The target is a DUF1640 domain-containing protein from Bacillaceae.

Target sequence: MSEKAHSPHTLIRVAYQHIKIKIDVLFYFAFIGEGGGERMEQEAMLKEISKALKLHSGHIHAEIQQMSSQLRAETQEVGNQLRTEMREMVGKLEEKMDKRFNQLETKVDSLRIELSETQETVDFLSSKTLQHERKIRELYRQQ

Starting binder: MSRRGSIERRRAALETASRLADEADDAFSQALRRARDGDSEGALRYFRRYFRLLDRLLRERDDFESQ

This is the structural model for those sequences.
């Protein structure tokens, strides 16, 4: 990827390098250069350094706020995506449960019908058993 | 890397960058104090510390953006 001028990092990096160079130059002239460090020259250097660093500190803190905002937005997006996926999974589970309950109800209804038919068969066999008992008693008497 | 892992790494970078910014502010204040007190070598040491902290902060910012 090209690190060309439209990277959000470029402005901060360029400002940092400019401030670093400016401080080196001011320190050289005020501290090491000819004339030494008279109190007025030292105070002028400190004022320039303080001004430059205050501006840079503002840029650094703005960058940190931008990082925080980006992270917050990404975290919210992930949370929203997870909530949507959970909503969909719950809906699919409810559909599965409804289908299984309907299938179970059908099976229970079939069992109810079979039980009813079994009861009718038992009633029929009970009736026939009574008829056969009477017939056996009748035959016994003729003995 | 998972999206949760990337968010956690970006959070760690943000916390480190914030700490480095606080330490850099302190180093700057100490550099000015020492310069005003006439301790030129002390002031230079604290300015160098300030720049080292900013170098680390910018690396943390770069790591944050690359996630």
């Amino acid at each position: 990827m090209s690190e060309k001028a439209h990277s959000p990092h470029t402005l901060i990096r360029v400002a940092y390098q400019h401030i670093k160079i400016k401080i080196d130059v001011l320190f050289y002239f005020a501290f090491i250069g000819e004339g030494g460090g008279e109190r007025m020259e030292q105070e002028a250097m400190l004022k320039e350094i303080s001004k430059a660093l205050k501006l840079h500190s503002g840029h650094i803190h703005a960058e940190i706020q931008q990082m925080s905002s980006q992270l917050r937005a990404e975290t919210q997006e992930v949370g929203n995506q997870l909530r949507t996926e959970m909503r969909e999974m719950v809906g699919k589970l409810e559909e599965k449960m409804d289908k299984r309950f309907n299938q179970l109800e059908t099976k229970v209804d079939s069992l109810r019908i079979e039980l009813s038919e079994t009861q009718e068969t038992v009633d029929f066999l009970s009736s026939k058993t009574l008829q056969h008992e009477r017939k056996i008693r009748e035959l016994y008497r003729q003995q | 890397m998972s999206r949760r892992g990337s968010i956690e790494r970006r959070r760690a970078a943000l916390e480190t960058a914030s700490r480095l910014a606080d330490e850099a502010d302190d180093a700057f204040s100490q550099a000015l104090r020492r310069a005003r007190d006439g301790d030129s070598e002390g002031a230079l040491r604290y300015f160098r510390r300030y720049f080292r902290l900013l170098d680390r902060l910018l690396r943390e910012r770069d790591d944050f953006e690359s996630q």

All structures and effects described here come from computer predictions of the interface, not from measurements.

What does A21S do on the binder's first helix, where the alanine only grazes target H61 and I64?

Result: The candidate is predicted to bind more weakly and is dropped. Serine grazes the same two residues, so the contacts do not explain the loss. Its lower helix propensity may contribute.

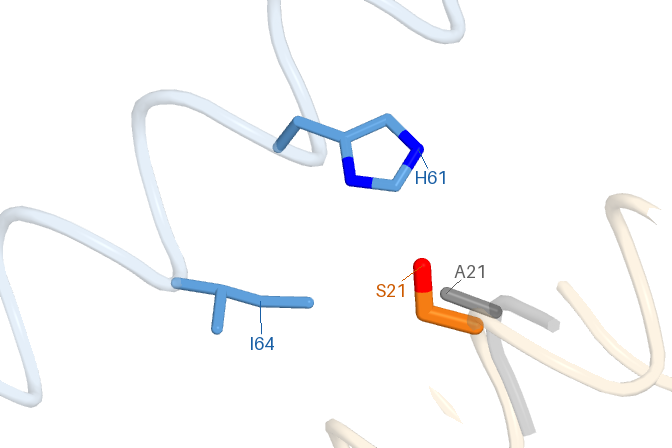
A21S near target H61 and I64, with the old side chain gray, the new one orange and target residues blue. Here and below, any dashes link polar atoms that lie close in one sampled model; the text counts only contacts that most of the models share.

On the second helix, binder S40 rests against target F31. How does S40N fare?

Result: Predicted affinity is higher, and this candidate becomes the baseline. Asparagine packs against target F27, so a little extra reach may suit this aromatic patch.

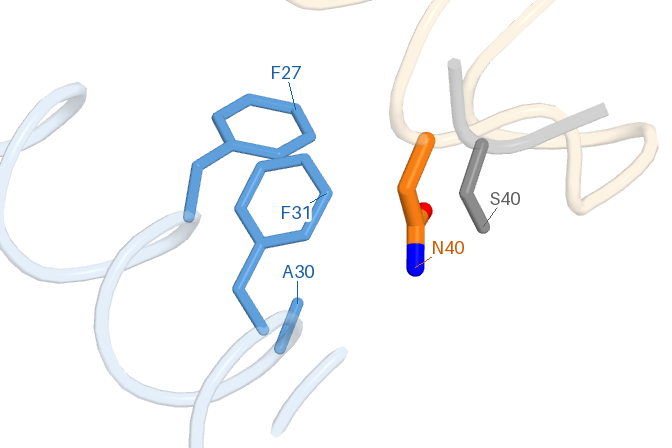
S40N with target F27, A30 and F31.

Binder F51 lies against target Y16, I19, K20 and I23. What happens when F51D trades its ring for a short acid?

Result: The design is predicted to bind more tightly, and the edit is kept. Aspartate still touches Y16 and forms salt bridges with target R13 and K20, while binder Y50 gains contact with Y16. Removing the ring may let the helix settle better, and the charge may help too.

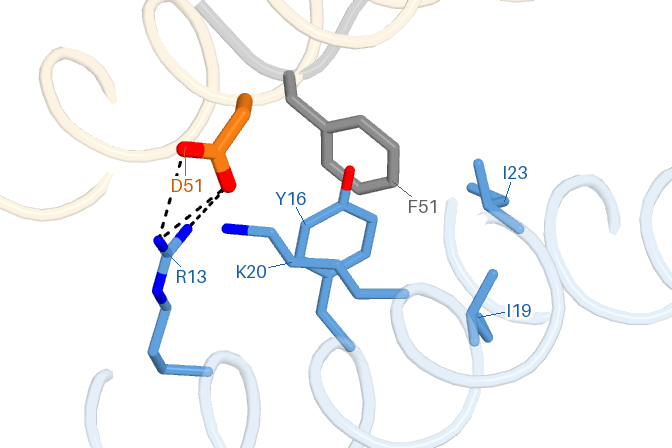
F51D with target R13, Y16, I19, K20 and I23.

One turn along, binder D55 forms a salt bridge with target R13. What follows from D55L?

Result: Predicted affinity is about the same, so the baseline stays. Leucine finds no steady partner, but binder D62 now pairs with R13, which may make up for the lost bridge.

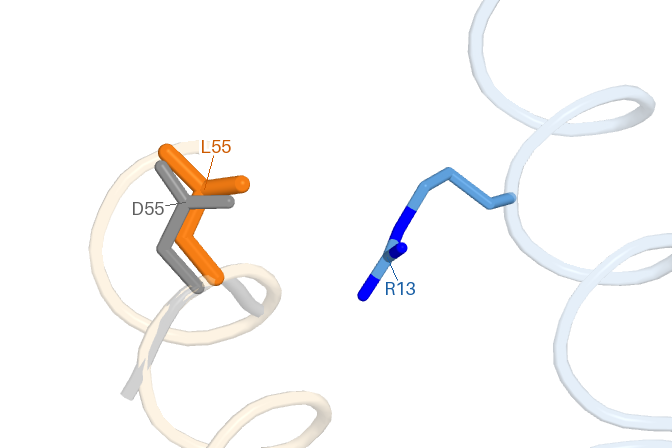
D55L with target R13.

Binder Y50 packs against target Y16 and L53. How does leucine compare there, in Y50L?

Result: This candidate is predicted to bind more weakly and is set aside. Leucine keeps L53 but loses Y16, suggesting that the longer aromatic side chain is needed to span the two.

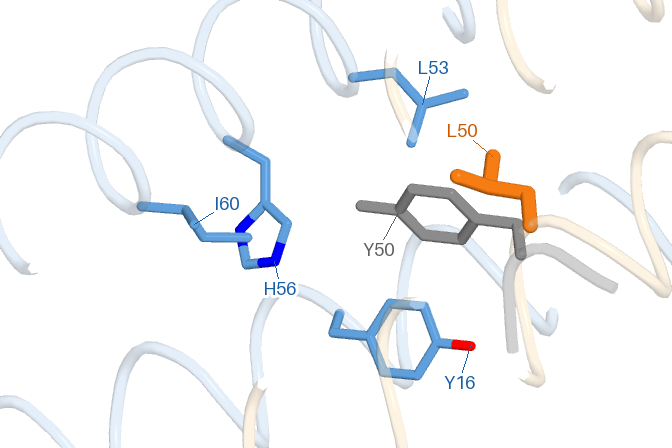
Y50L with target Y16, L53, H56 and I60.

Binder L57 touches target I60, while binder R61 lies against target P8, E63 and M67, with a salt bridge to E63. What comes of L57Y/R61Y?

Result: Predicted affinity is higher, and both tyrosines join the baseline. Y57 covers target I60 and I64 and hydrogen bonds to E63, while Y61 packs against H9, E63 and M67. Tyrosine probably suits this mixed surface by offering both a broad ring and a polar tip, though the gain cannot be divided between the edits.

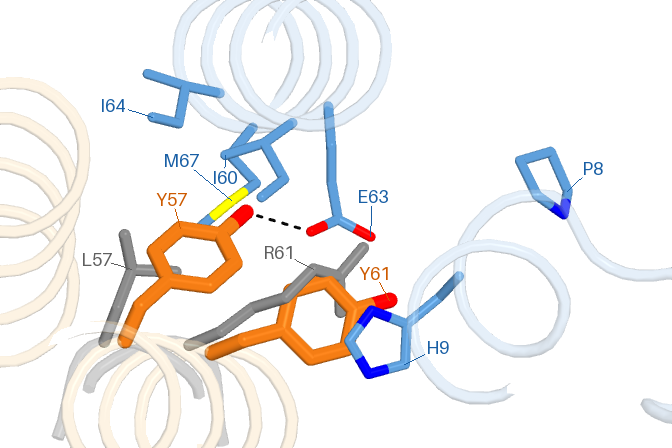
L57Y/R61Y with target P8, H9, I60, E63, I64 and M67.

Binder I7 contacts target L71, E74 and V78, and binder N40 now touches both target F27 and F31. What is the effect of I7V/N40F?

Result: The pair is predicted to bind more weakly, and neither edit is kept. Valine retains only E74. The new phenylalanine meets target F27 and A30, and binder positions 40, 41 and 44 all lose F31. Thinner packing at either site could be responsible.

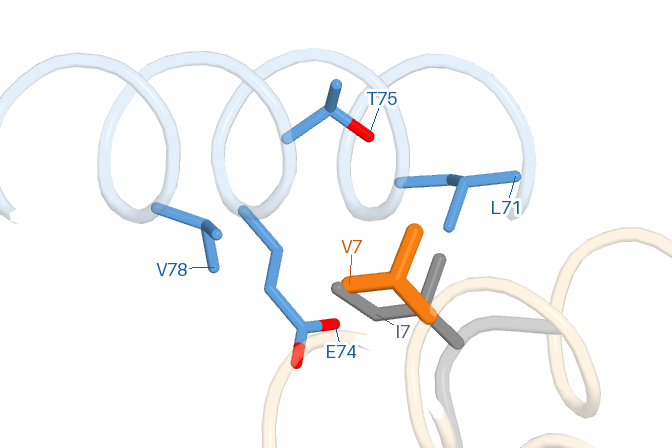
I7V with target L71, E74, T75 and V78.

What about R11L/N40K, given that binder R11 leans on target L71 and binder N40 on the two target phenylalanines?

Result: Predicted affinity is lower, so the baseline stands. Leucine keeps L71. Lysine touches target A30 and F31 and hydrogen bonds to the A30 backbone, but gives up F27, while binder E41 and L44 again lose F31. A large residue at 40 may disturb its neighbors, although R11L could share the blame.

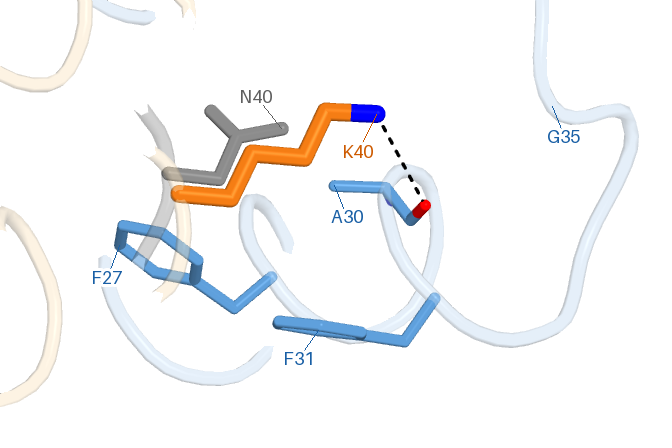
N40K with target F27, A30, F31 and G35.

Binder A31 has no steady contact with the target. What does A31F change?

Result: Predicted affinity hardly moves, and the edit is not adopted. The ring packs against target I23, F27, L46 and L53, while binder F47 loses F27 and picks up Y16 and K20. The newcomer may be displacing useful packing as much as adding to it.

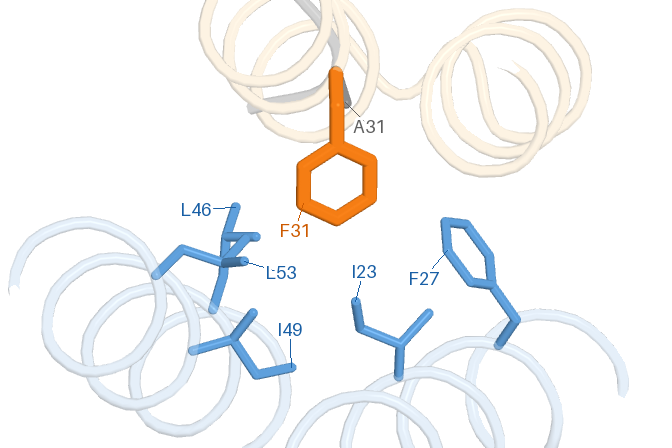
A31F with target I23, F27, L46, I49 and L53.

Binder R10 touches target L71 and forms a salt bridge with E74, while binder E41 rests on target F31. How does R10K/E41R turn out?

Result: The candidate is predicted to bind about as tightly as the baseline, which remains. Both replacements keep those contacts, though binder R3 loses its bridge to E74. Lysine seems able to stand in for arginine, and the sign of the charge at 41 may matter little.

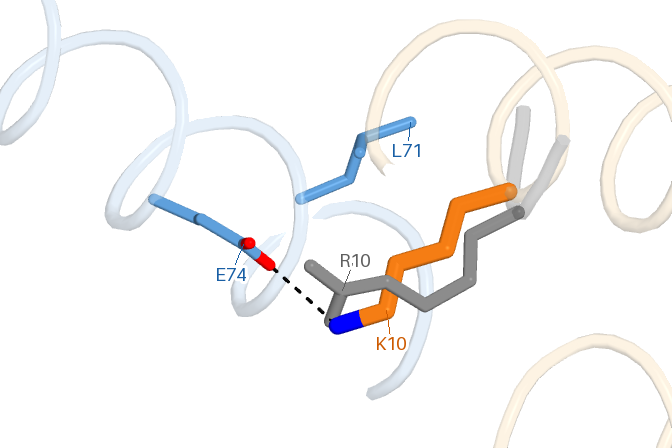
R10K with target L71 and E74.

Binder R3 makes salt bridges with target E74 and E77, touches V78 and hydrogen bonds to Q81. Binder L54 lies against target Y16 and H56. What happens with R3Q/L54E?

Result: There is little change in predicted affinity, and the baseline holds. Glutamine keeps only V78, while glutamate stays on Y16 and hydrogen bonds to H56. The bridges at the binder's tip may be worth little, or the new bond may offset their loss.

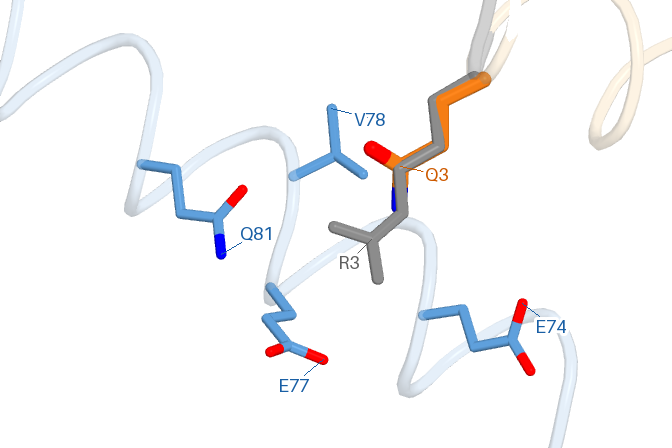
R3Q with target E74, E77, V78 and Q81.

What does I7V do alone, shortening the binder residue that meets target L71, E74 and V78?

Result: Predicted affinity is essentially unchanged, and isoleucine stays. Valine again keeps only E74, so the lost packing seems dispensable. This points to N40F, alone or in combination, as the likely source of the drop with I7V/N40F.

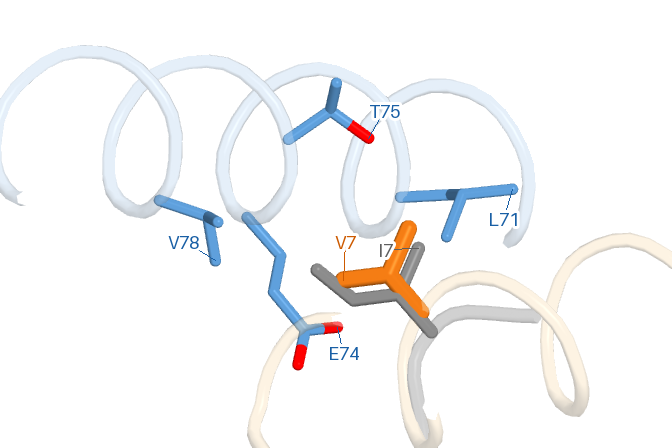
I7V with target L71, E74, T75 and V78.

Binder A43 sits against target F27, and binder Y57 covers target I60 and I64 while hydrogen bonding to E63. Where does A43V/Y57N lead?

Result: The candidate is predicted to bind far more weakly and is discarded. Asparagine only brushes I60, valine scarcely reaches F27, and binder N40 and E41 lose contacts with the target's phenylalanines. Losing the tyrosine is a plausible cause, but the branched valine may also unsettle the helix.

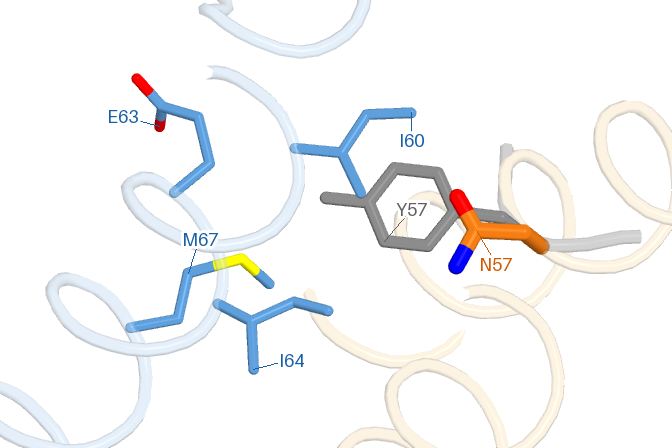
Y57N with target I60, E63, I64 and M67.

Binder L44 touches target F27 and F31. Binder D51 packs against and hydrogen bonds to target Y16, and forms a salt bridge with K20. What is the effect of L44A/D51L?

Result: Predicted affinity stays about level, so the baseline is retained. Alanine keeps only F27. Leucine packs on Y16, with a hydrogen bond involving the backbone, and binder D55 and L58 also engage Y16. The K20 bridge thus looks replaceable, and F51D may have helped mainly by removing bulk.

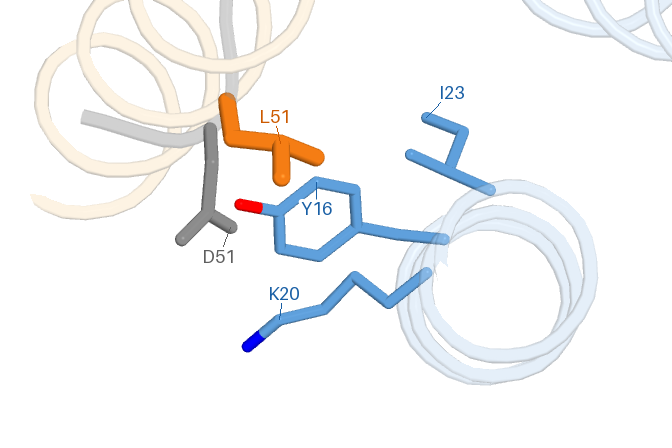
D51L with target Y16, K20 and I23.

Near the binder's C-terminus, E65 just brushes target Q70. What does E65D do?

Result: The design is predicted to bind much as before, and the edit is left out. Aspartate has no steady target contact, but there was probably little to lose.

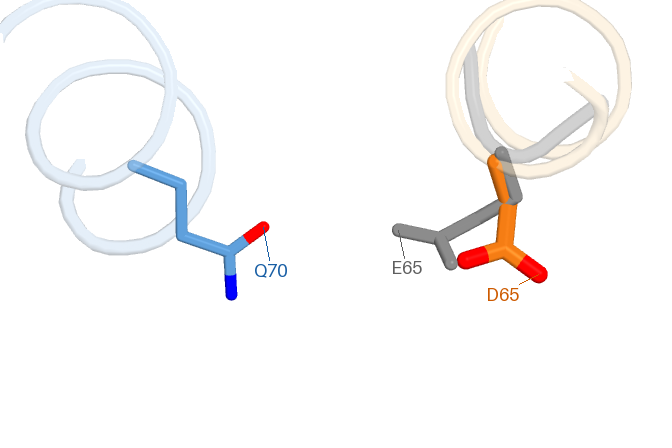
E65D with target Q70.

In the loop between the binder's helices, G38 grazes target R39. How does G38S compare?

Result: No real shift in predicted affinity appears, and glycine remains. Serine grazes R39 too, and although binder L44 loses target F31, the loop seems to tolerate a small side chain.

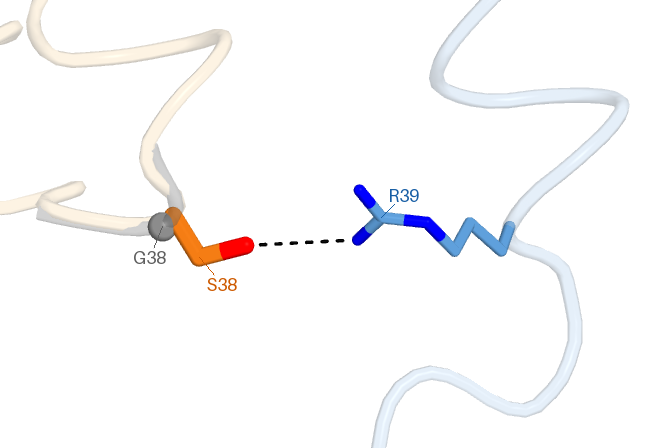
G38S with target R39.

Binder R10 engages target L71 and E74, while binder A17 lies just within reach of target I64. What comes of R10K/A17H?

Result: Predicted affinity is far lower, and the baseline is kept. Lysine holds the E74 bridge but loses L71, binder R3 loses its own bridge to E74, and histidine packs against target M67. Since R10K was tolerated alongside E41R, A17H is the likelier cause, perhaps because its ring crowds closely packed helices.

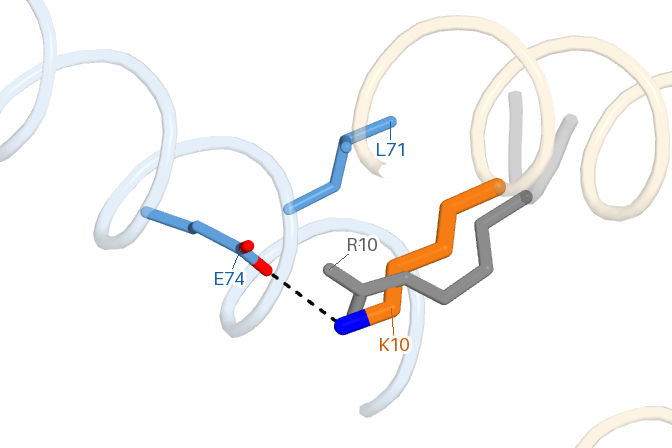
R10K with target L71 and E74.

The best design overall is S40N/F51D/L57Y/R61Y, which is predicted to bind far more tightly than the starting binder.

Final binder: MSRRGSIERRRAALETASRLADEADDAFSQALRRARDGDNEGALRYFRRYDRLLDRYLREYDDFESQ

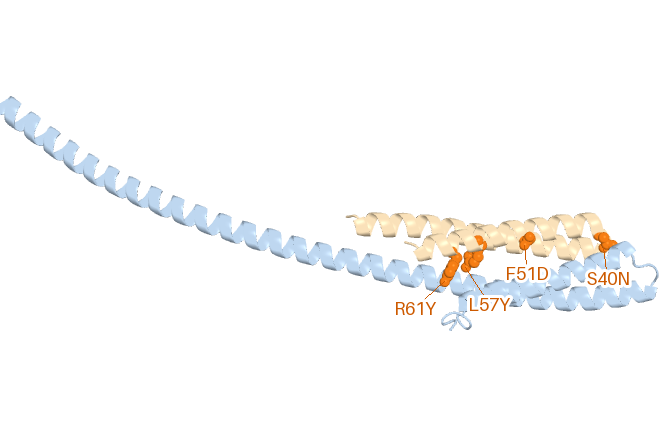
The final complex, with the target pale blue, the binder pale orange and side chains that differ from the start as orange spheres.

What, then, does this target want from a binder? The predictions favor aromatic side chains along the second helix: tyrosine at 50 to span target Y16 and L53, and tyrosines at 57 and 61, supported as a pair, to cover target H9, I60, E63, I64 and M67. At 51, beside target Y16 and K20, they favor something smaller than phenylalanine, with aspartate preferred and leucine apparently tolerated. At 40, against target F27 and F31, the modest reach of asparagine does best.

Binder L14, F28, L32 and F47 supply further hydrophobic packing in the model, but none is tested by an edit. The individual salt bridges from binder positions 3, 51 and 55 appear dispensable, and extra hydrophobic contact at 31 brings no predicted gain.

The predictions argue against serine at 21 and leucine at 50. With less certainty, because the edits came in pairs, they also discourage large side chains at 17 and 40, and the combination of valine at 43 with asparagine at 57.